User: A tryptophan on a helix marks the site I want to understand, on a thioredoxin domain-containing protein from Campylobacterota. The binder is a 64-residue minibinder.

Target: MISHHFKKTIFFALFLTLSSTSVINAEQFKIYTNYQEALKVAKKSDKKLMMMLHSPHCPWCQRMKKETISQKETQKFINKNYIFVSLNKYTDDYPKKFETNMIPTVFLINSKDEKEIYKMLGFQSVESFIDEVTLAQDL

Starting binder: QQQQQQQQAEAMAAMFTEEEFEEAYENGMPFAQQMPEEEAEELFKFLRALVRVVLRRIIARRRQ

Folding the sequences together gives this model.
């Protein structure tokens, strides 16, 4: 009763329905631009805060945004444990204790007490960023 | 190779305290960023290797 091409058609239909029912609900990566808003979300979600300081006139900042922060691999990695906030060093509000003479700089911050966990200075590639943050998570 | 760079970073890190390292890192990164891109990338790799050594030492100390 069931021919070979009919079995193949049913197999494709089952494969397509499995793919459809397994819709990838990847967590969207949001770039916050307000420190207090990001902090509140981090506290509520029991995540840490990752704050990048930058400016429009910083070539290495532009490169890090384009080559590292925009990459899906990096964004998935950040989303696991962090809320990400990107702030202009000169014009945006953030606690004065996080001032730095160098950008880009990425701070890892405990959202419960706002203490610095770690500070990464300068440009980071995708692999370097993930490696260094992974190691810093053991601090 | 990366192993040679790691071994050099370990030898260098043994010569300095963690505070001396942080100062060198904070001064060295801005300097590296002012260099031509190709030279800057080589310095970034070395400075990152040094930072990794220092981080592992801090973590090991804190686990005691």
């Amino acid at each position: 009763m069931i021919s070979h091409h009919f079995k193949k058609t049913i197999f494709f239909a089952l494969f397509l329905t499995l793919s459809s029912t397994s819709v990838i609900n990847a967590e969207q990566f949001k770039i916050y631009t307000n420190y207090q808003e990001a902090l509140k979300v981090a506290k509520k979600s029991d995540k840490k805060l990752m704050m990048m300081l930058h400016s429009p006139h910083c070539p290495w900042c532009q490169r890090m945004k384009k080559e590292t922060i925009s990459q899906k691999e990096t964004q998935k990695f950040i989303n696991k444990n962090y809320i990400f906030v990107s702030l202009n060093k000169y014009t945006d509000d953030y606690p004065k204790k996080f001032e730095t003479n160098m950008i880009p700089t990425v701070f890892l911050i405990n959202s419960k007490d706002e203490k610095e966990i770690y500070k990464m200075l300068g440009f980071q590639s995708v692999e370097s960023f993930i490696d260094e943050v992974t190691l810093a998570q053991d601090l | 190779q990366q192993q040679q760079q790691q071994q050099q970073a370990e030898a260098m890190a043994a010569m300095f305290t963690e505070e001396e390292f942080e100062e060198a890192y904070e001064n060295g990164m801005p300097f590296a960023q002012q260099m031509p891109e190709e030279e800057a990338e080589e310095l970034f790799k070395f400075l990152r290797a040094l930072v990794r050594v220092v981080l592992r030492r801090i973590i090991a100390r804190r686990r005691q």

How do they meet?

Model: All structures and outcomes here are computed, and none has been checked by experiment. That tryptophan, target Trp60, lies against binder Gln33, Glu37, Ala40 and Phe44. The binder's second helix covers target Met102 and Leu121, while its third runs from Trp60 to a hydrophobic patch of target Tyr118, Leu135 and Leu139. Every swap is in the binder, and each variant is compared with the running best, initially the starting design.

User: What does Leu55Gln do?

Model: It is predicted to be severely damaging. Leu55, in the third helix, rests on that hydrophobic patch, and with glutamine no reliable binding arrangement emerges. A polar amide probably suits such a greasy surface poorly.

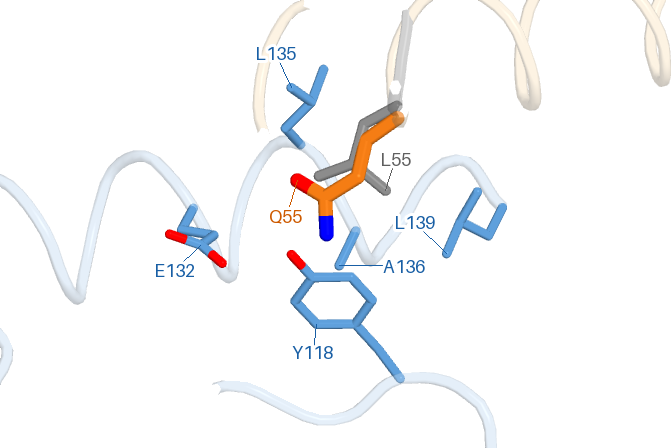
Leu55Gln laid onto the earlier pose, with the old side chain gray, the new one orange, and target residues, including Tyr118, Leu135 and Leu139, blue. Dashes in these pictures mark polar contacts in a single prediction; some don't hold up in repeat predictions, and the text doesn't count them.

User: And Leu55Tyr?

Model: This variant comes out behind in the prediction. Tyrosine reaches the same three target residues, but binder Phe44 loses target Phe123, and binder Arg56 loses target Leu135. The larger ring may nudge the helix out of place.

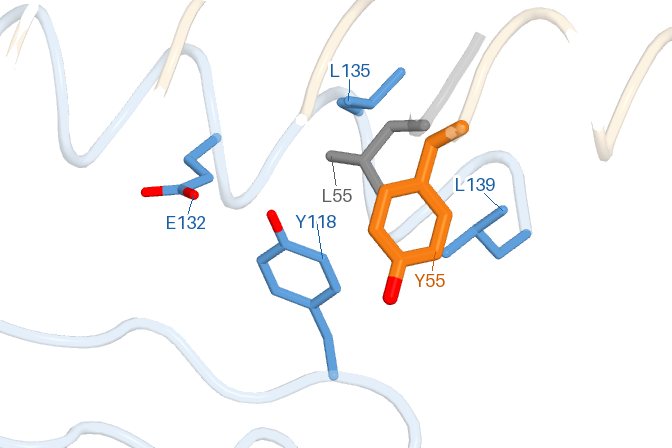
Leu55Tyr beside target Tyr118, Leu135 and Leu139.

User: What about Phe44Tyr, earlier in that helix?

Model: It is predicted to be damaging. Phenylalanine touches target Trp60 and Phe123, whereas tyrosine keeps only Trp60. The backbone of binder Gln33 also loses its hydrogen bond to Trp60, suggesting that the added hydroxyl fits awkwardly.

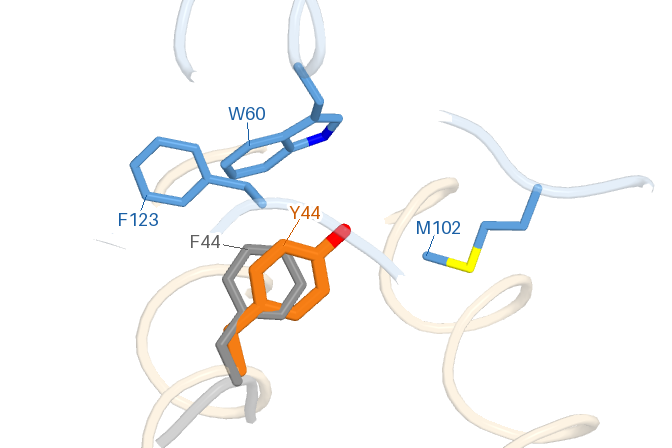
Phe44Tyr with target Trp60, Met102 and Phe123.

User: How does Ala40Val fare?

Model: It comes out far behind in the prediction. Alanine's methyl group sits against target Trp60, and the valine variant cannot be placed with confidence. There may be no room for a branched side chain.

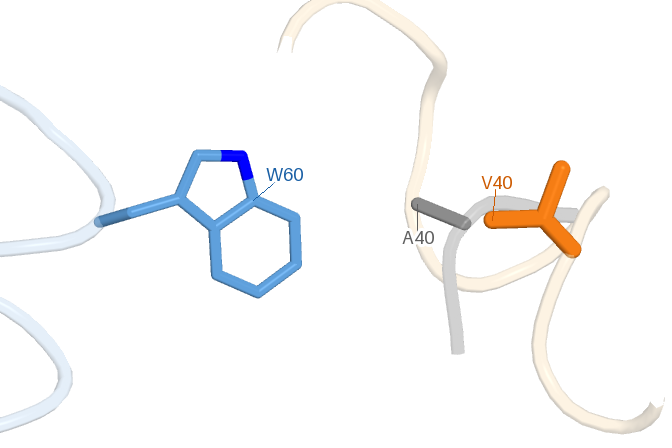
Ala40Val laid onto the earlier pose beside target Trp60.

User: And Glu41Asp?

Model: That swap is predicted to be tolerated, with no clear gain, so it is not kept. The shorter acid still forms a salt bridge with target Arg63, whose flexible side chain can presumably adjust.

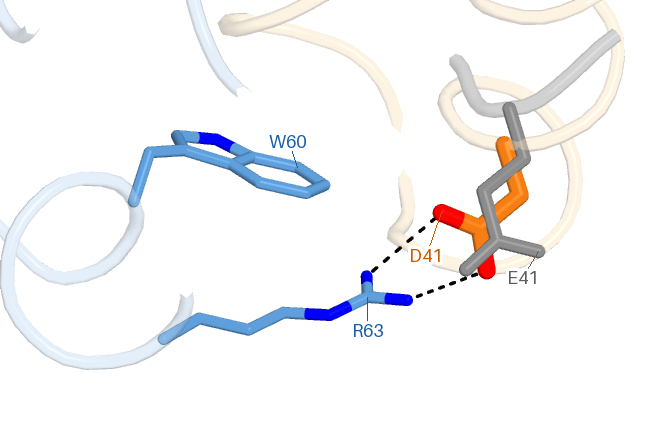
Glu41Asp near target Trp60 and Arg63.

User: What happens with Arg52Gln?

Model: It comes out level in the prediction and is set aside. Both side chains lean on target Leu135 from the third helix, so the positive charge appears dispensable in this design.

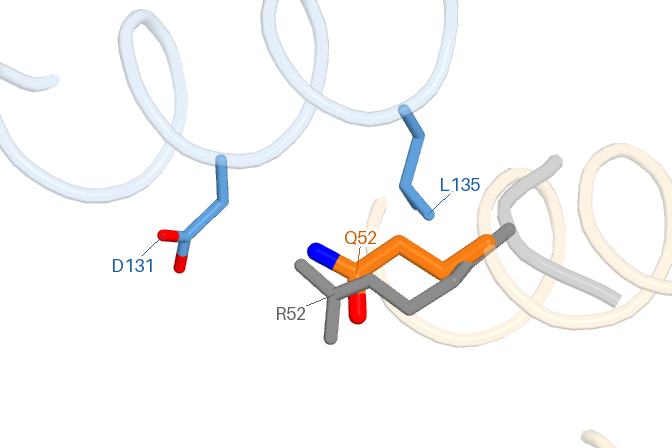
Arg52Gln with target Asp131 and Leu135.

User: What about Tyr25Arg, Arg48His and Arg63Lys together?

Model: The combination is predicted to be very damaging. In the running best, binder Tyr25 hydrogen-bonds to the backbone of target Leu121, and binder Arg63 pairs with target Asp138. Binder Arg48 bonds to target Gln124, Glu132 and the backbone of Leu121 and Phe123. The variant has no dependable placement, and no single swap can be blamed.

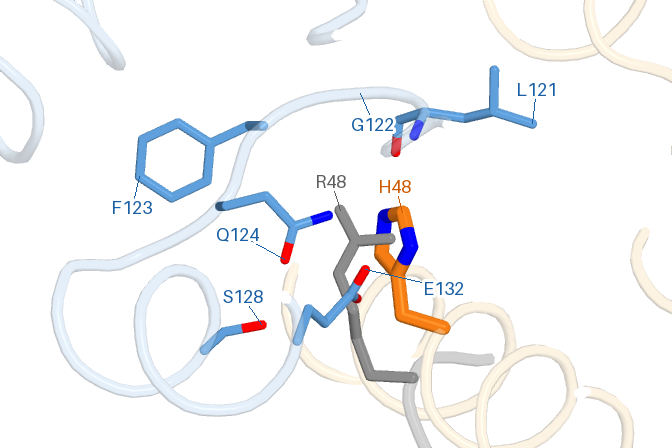
Arg48His among target Leu121, Phe123, Gln124 and Glu132.

User: And Glu37Asp, Glu41Asn and Arg48Tyr?

Model: These come out far behind in the prediction, leaving the complex uncertain. They alter both acids that pair with target Arg63, along with binder Arg48's polar network, so their effects cannot be separated.

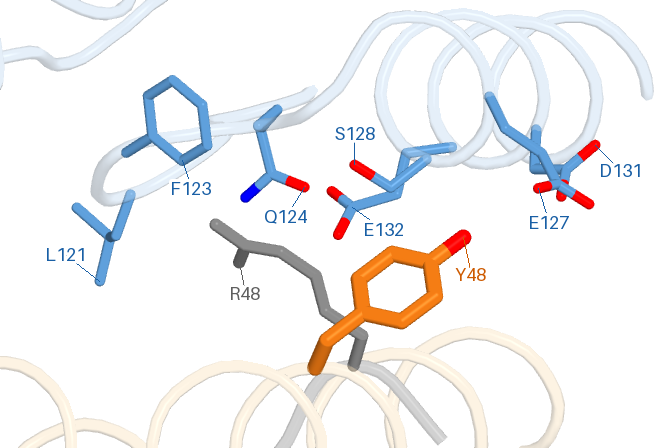
Arg48Tyr near target Leu121, Phe123, Gln124 and Glu132.

User: What does Arg48Thr do alone?

Model: It is predicted to be damaging. Arginine's hydrogen bonds and salt bridge disappear, and threonine only grazes target Gln124, Ser128 and Glu132. It is probably too short to bond across the gap from the third helix.

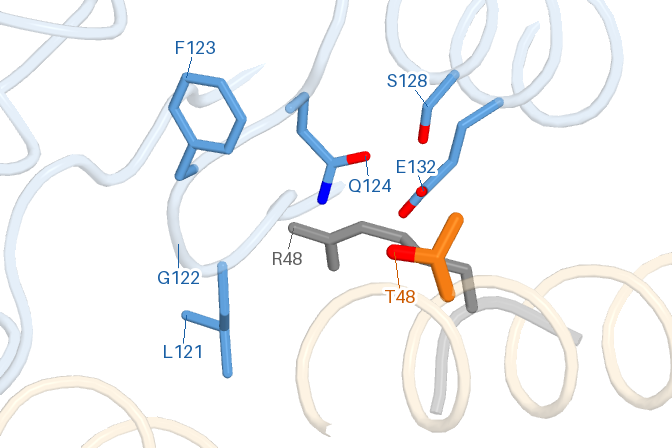
Arg48Thr with target Gln124, Ser128 and Glu132.

User: How about Tyr25Ile, in the second helix?

Model: The variant comes out about even in the prediction and is not kept. Isoleucine gives up tyrosine's hydrogen bond and packing with target Leu121 and finds no lasting partner, so those contacts seem to contribute little.

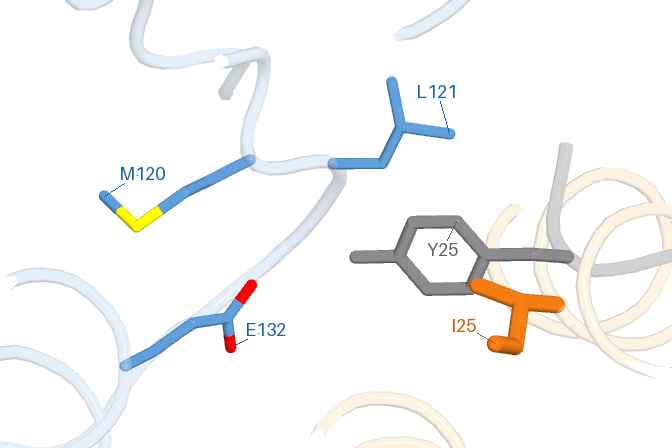
Tyr25Ile near target Met120 and Leu121.

User: And Arg63Asn, near the binder's end?

Model: It is predicted to be tolerated, leaving the starting design as the running best. The salt bridge to target Asp138 vanishes at no apparent cost, perhaps because water competes for charges at the interface's edge.

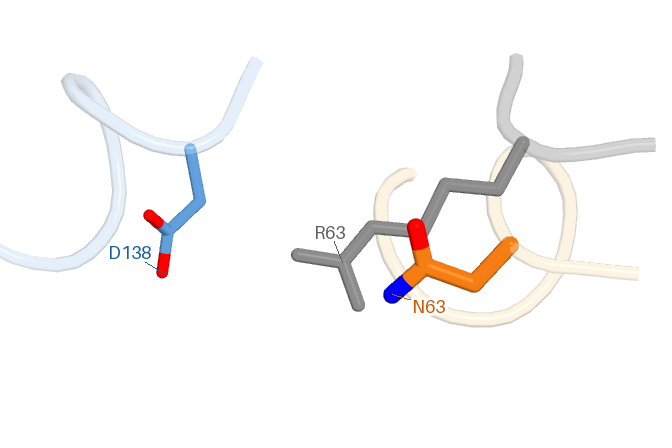
Binder Arg63Asn beside target Asp138.

User: What about Arg48His by itself?

Model: It comes out ahead in the prediction and becomes the running best. Histidine keeps the hydrogen bonds to target Gln124 and the Leu121 backbone, drops the one to Phe123, and replaces the Glu132 salt bridge with a hydrogen bond. Binder Arg52 gains contacts with target Ser128 and Asp131. A compact polar ring may preserve enough bonding while letting the helix settle. The earlier triple containing this swap therefore probably suffers from its other swaps, or from their combination.

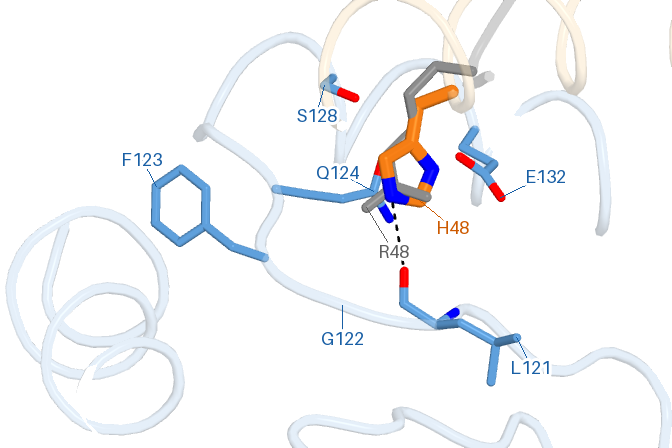
Arg48His with target Leu121, Gln124, Ser128 and Glu132.

User: How do Glu26Tyr, Gln33Leu and Phe44Val fare on that design?

Model: Together they are predicted to be strongly damaging. Tyr26 trades a salt bridge with target Lys119 for packing, Leu33 cannot make glutamine's hydrogen bond to the backbone of target Ile103, and Val44 no longer reaches target Phe123. Any of these losses could matter.

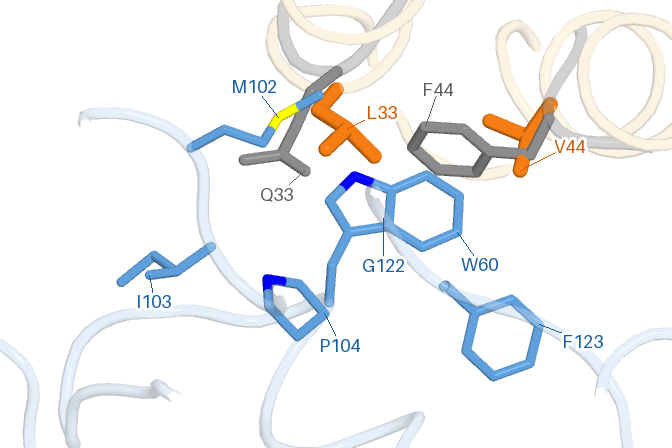
Gln33Leu and Phe44Val with target Trp60, Ile103 and Phe123.

User: And Glu41Thr?

Model: It comes out level in the prediction, so glutamate stays. A hydrogen bond to target Arg63 replaces the salt bridge, suggesting that a neutral polar partner suffices here.

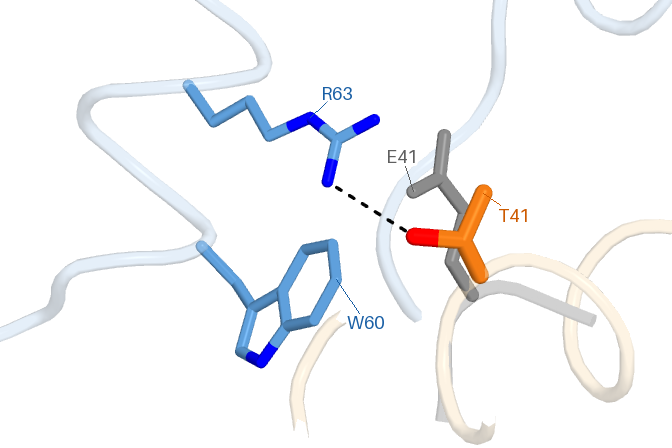
Glu41Thr beside target Trp60 and Arg63.

User: What does Phe44Gln do?

Model: This swap is predicted to be advantageous and joins His48 in the running best. The ring's packing against target Trp60 and Phe123 gives way to a hydrogen bond with the Phe123 backbone, and binder Met29 gains contact with target Gly122. The amide plausibly satisfies a backbone group in the target's loop that neither phenylalanine nor tyrosine bonds to.

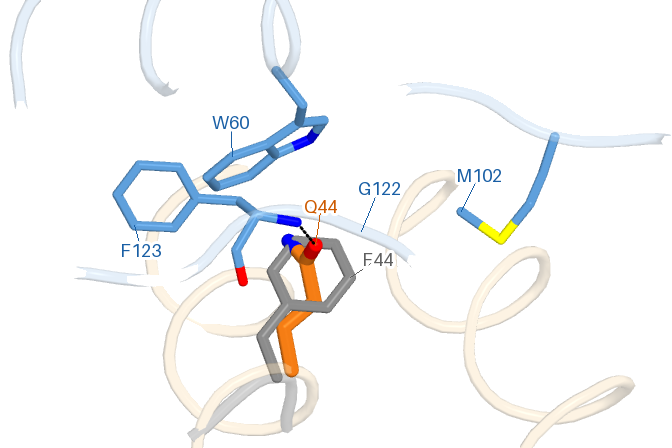
Phe44Gln with target Trp60, Gly122 and Phe123.

User: What about Gln33Leu, Pro36Leu and Arg63Lys?

Model: That variant comes out far behind in the prediction, with no trustworthy arrangement on the target. Beforehand, binder Gln33 touches target Trp60 and Met102 and bonds to Ile103, while binder Arg63 pairs with target Asp138. Pro36 has no stable target contact but may shape the binder's loop. Gln33Leu now appears in two poor variants, though never alone.

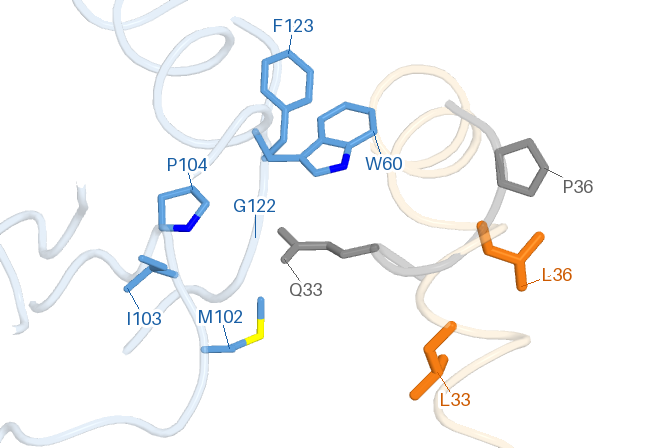
Gln33Leu and Pro36Leu laid onto the earlier pose near target Trp60, Met102 and Ile103.

User: And Pro30Gly, Ala40Gly and Glu42Arg?

Model: The set is predicted to be tolerated, but is not carried forward. The glycines only brush target Met102 and Trp60, where proline and alanine pack, and binder position 42 has no regular partner either way. Binder His48 gains a bond to the target Phe123 backbone, possibly offsetting lost polar contacts with target Lys119, Leu121 and Gln124.

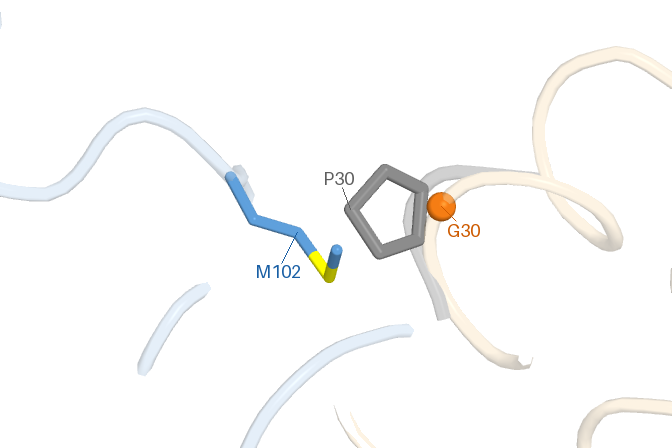
Pro30Gly beside target Met102.

User: How about Glu26Tyr, Glu37Trp and Gln44Asn?

Model: They are predicted to be highly damaging. Asn44 retains the backbone bond to target Phe123, but the two aromatic residues replace salt bridges to target Lys119 and Arg63 with packing and, for Tyr26, a backbone hydrogen bond. Lost charge pairing, added bulk or the shorter amide could each contribute.

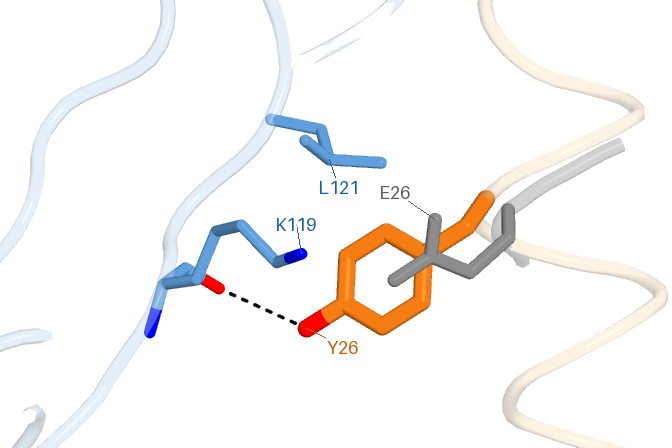
Glu26Tyr with target Lys119 and Leu121.

User: What happens with Pro30Gly, Met35Leu and Val51Ala?

Model: This variant comes out ahead in the prediction and becomes the running best. Gly30 and Ala51 largely give up packing against target Met102 and Glu132, respectively, and binder loop position 35 still has no persistent target contact. Elsewhere, binder Glu22 pairs with target Lys119, binder Leu55 reaches target Ala136, and binder His48 bonds to the target Phe123 backbone. His48 loses its bonds to target Gln124 and Glu132, as does binder Tyr25 to target Leu121. Smaller side chains may let the helices reseat, but the contacts do not reveal which swap helps.

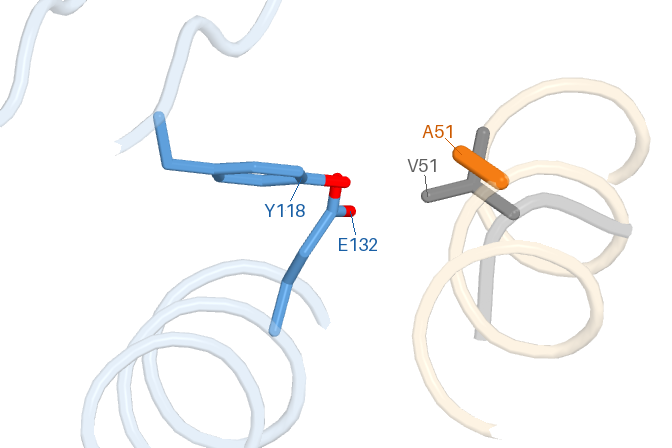
Val51Ala near target Tyr118 and Glu132.

User: Which design is best overall?

Model: The one carrying Pro30Gly, Met35Leu, Phe44Gln, Arg48His and Val51Ala. It comes out far ahead of the start in the prediction, with a confidently modelled interface.

Final binder: QQQQQQQQAEAMAAMFTEEEFEEAYENGMGFAQQLPEEEAEELQKFLHALARVVLRRIIARRRQ

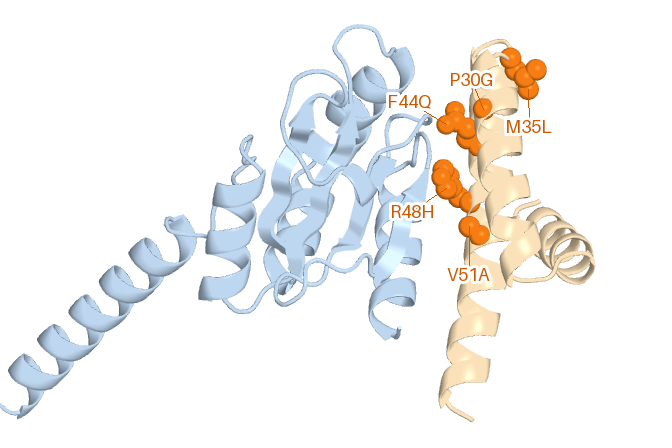
The final complex, with the target pale blue, the binder pale orange, and side chains that differ from the start as orange spheres.

User: So what does this target want from a binder?

Model: The predictions favor glutamine at binder position 44 and histidine at 48, polar side chains that reach the target backbone at Leu121 and Phe123. Tyrosine at 44 and threonine at 48 are disfavored. Against target Tyr118, Leu135 and Leu139, they favor leucine at binder position 55 over polar glutamine or bulky tyrosine. Beside target Trp60, they favor a small residue such as alanine at binder position 40, and disfavor valine.

Keeping binder Gln33 and the acids facing target Lys119 and Arg63 also looks prudent, though that evidence comes from combined swaps, as does the support for Gly30, Leu35 and Ala51. Binder positions 25, 41, 52 and 63 appear more forgiving, at least for the single swaps tried.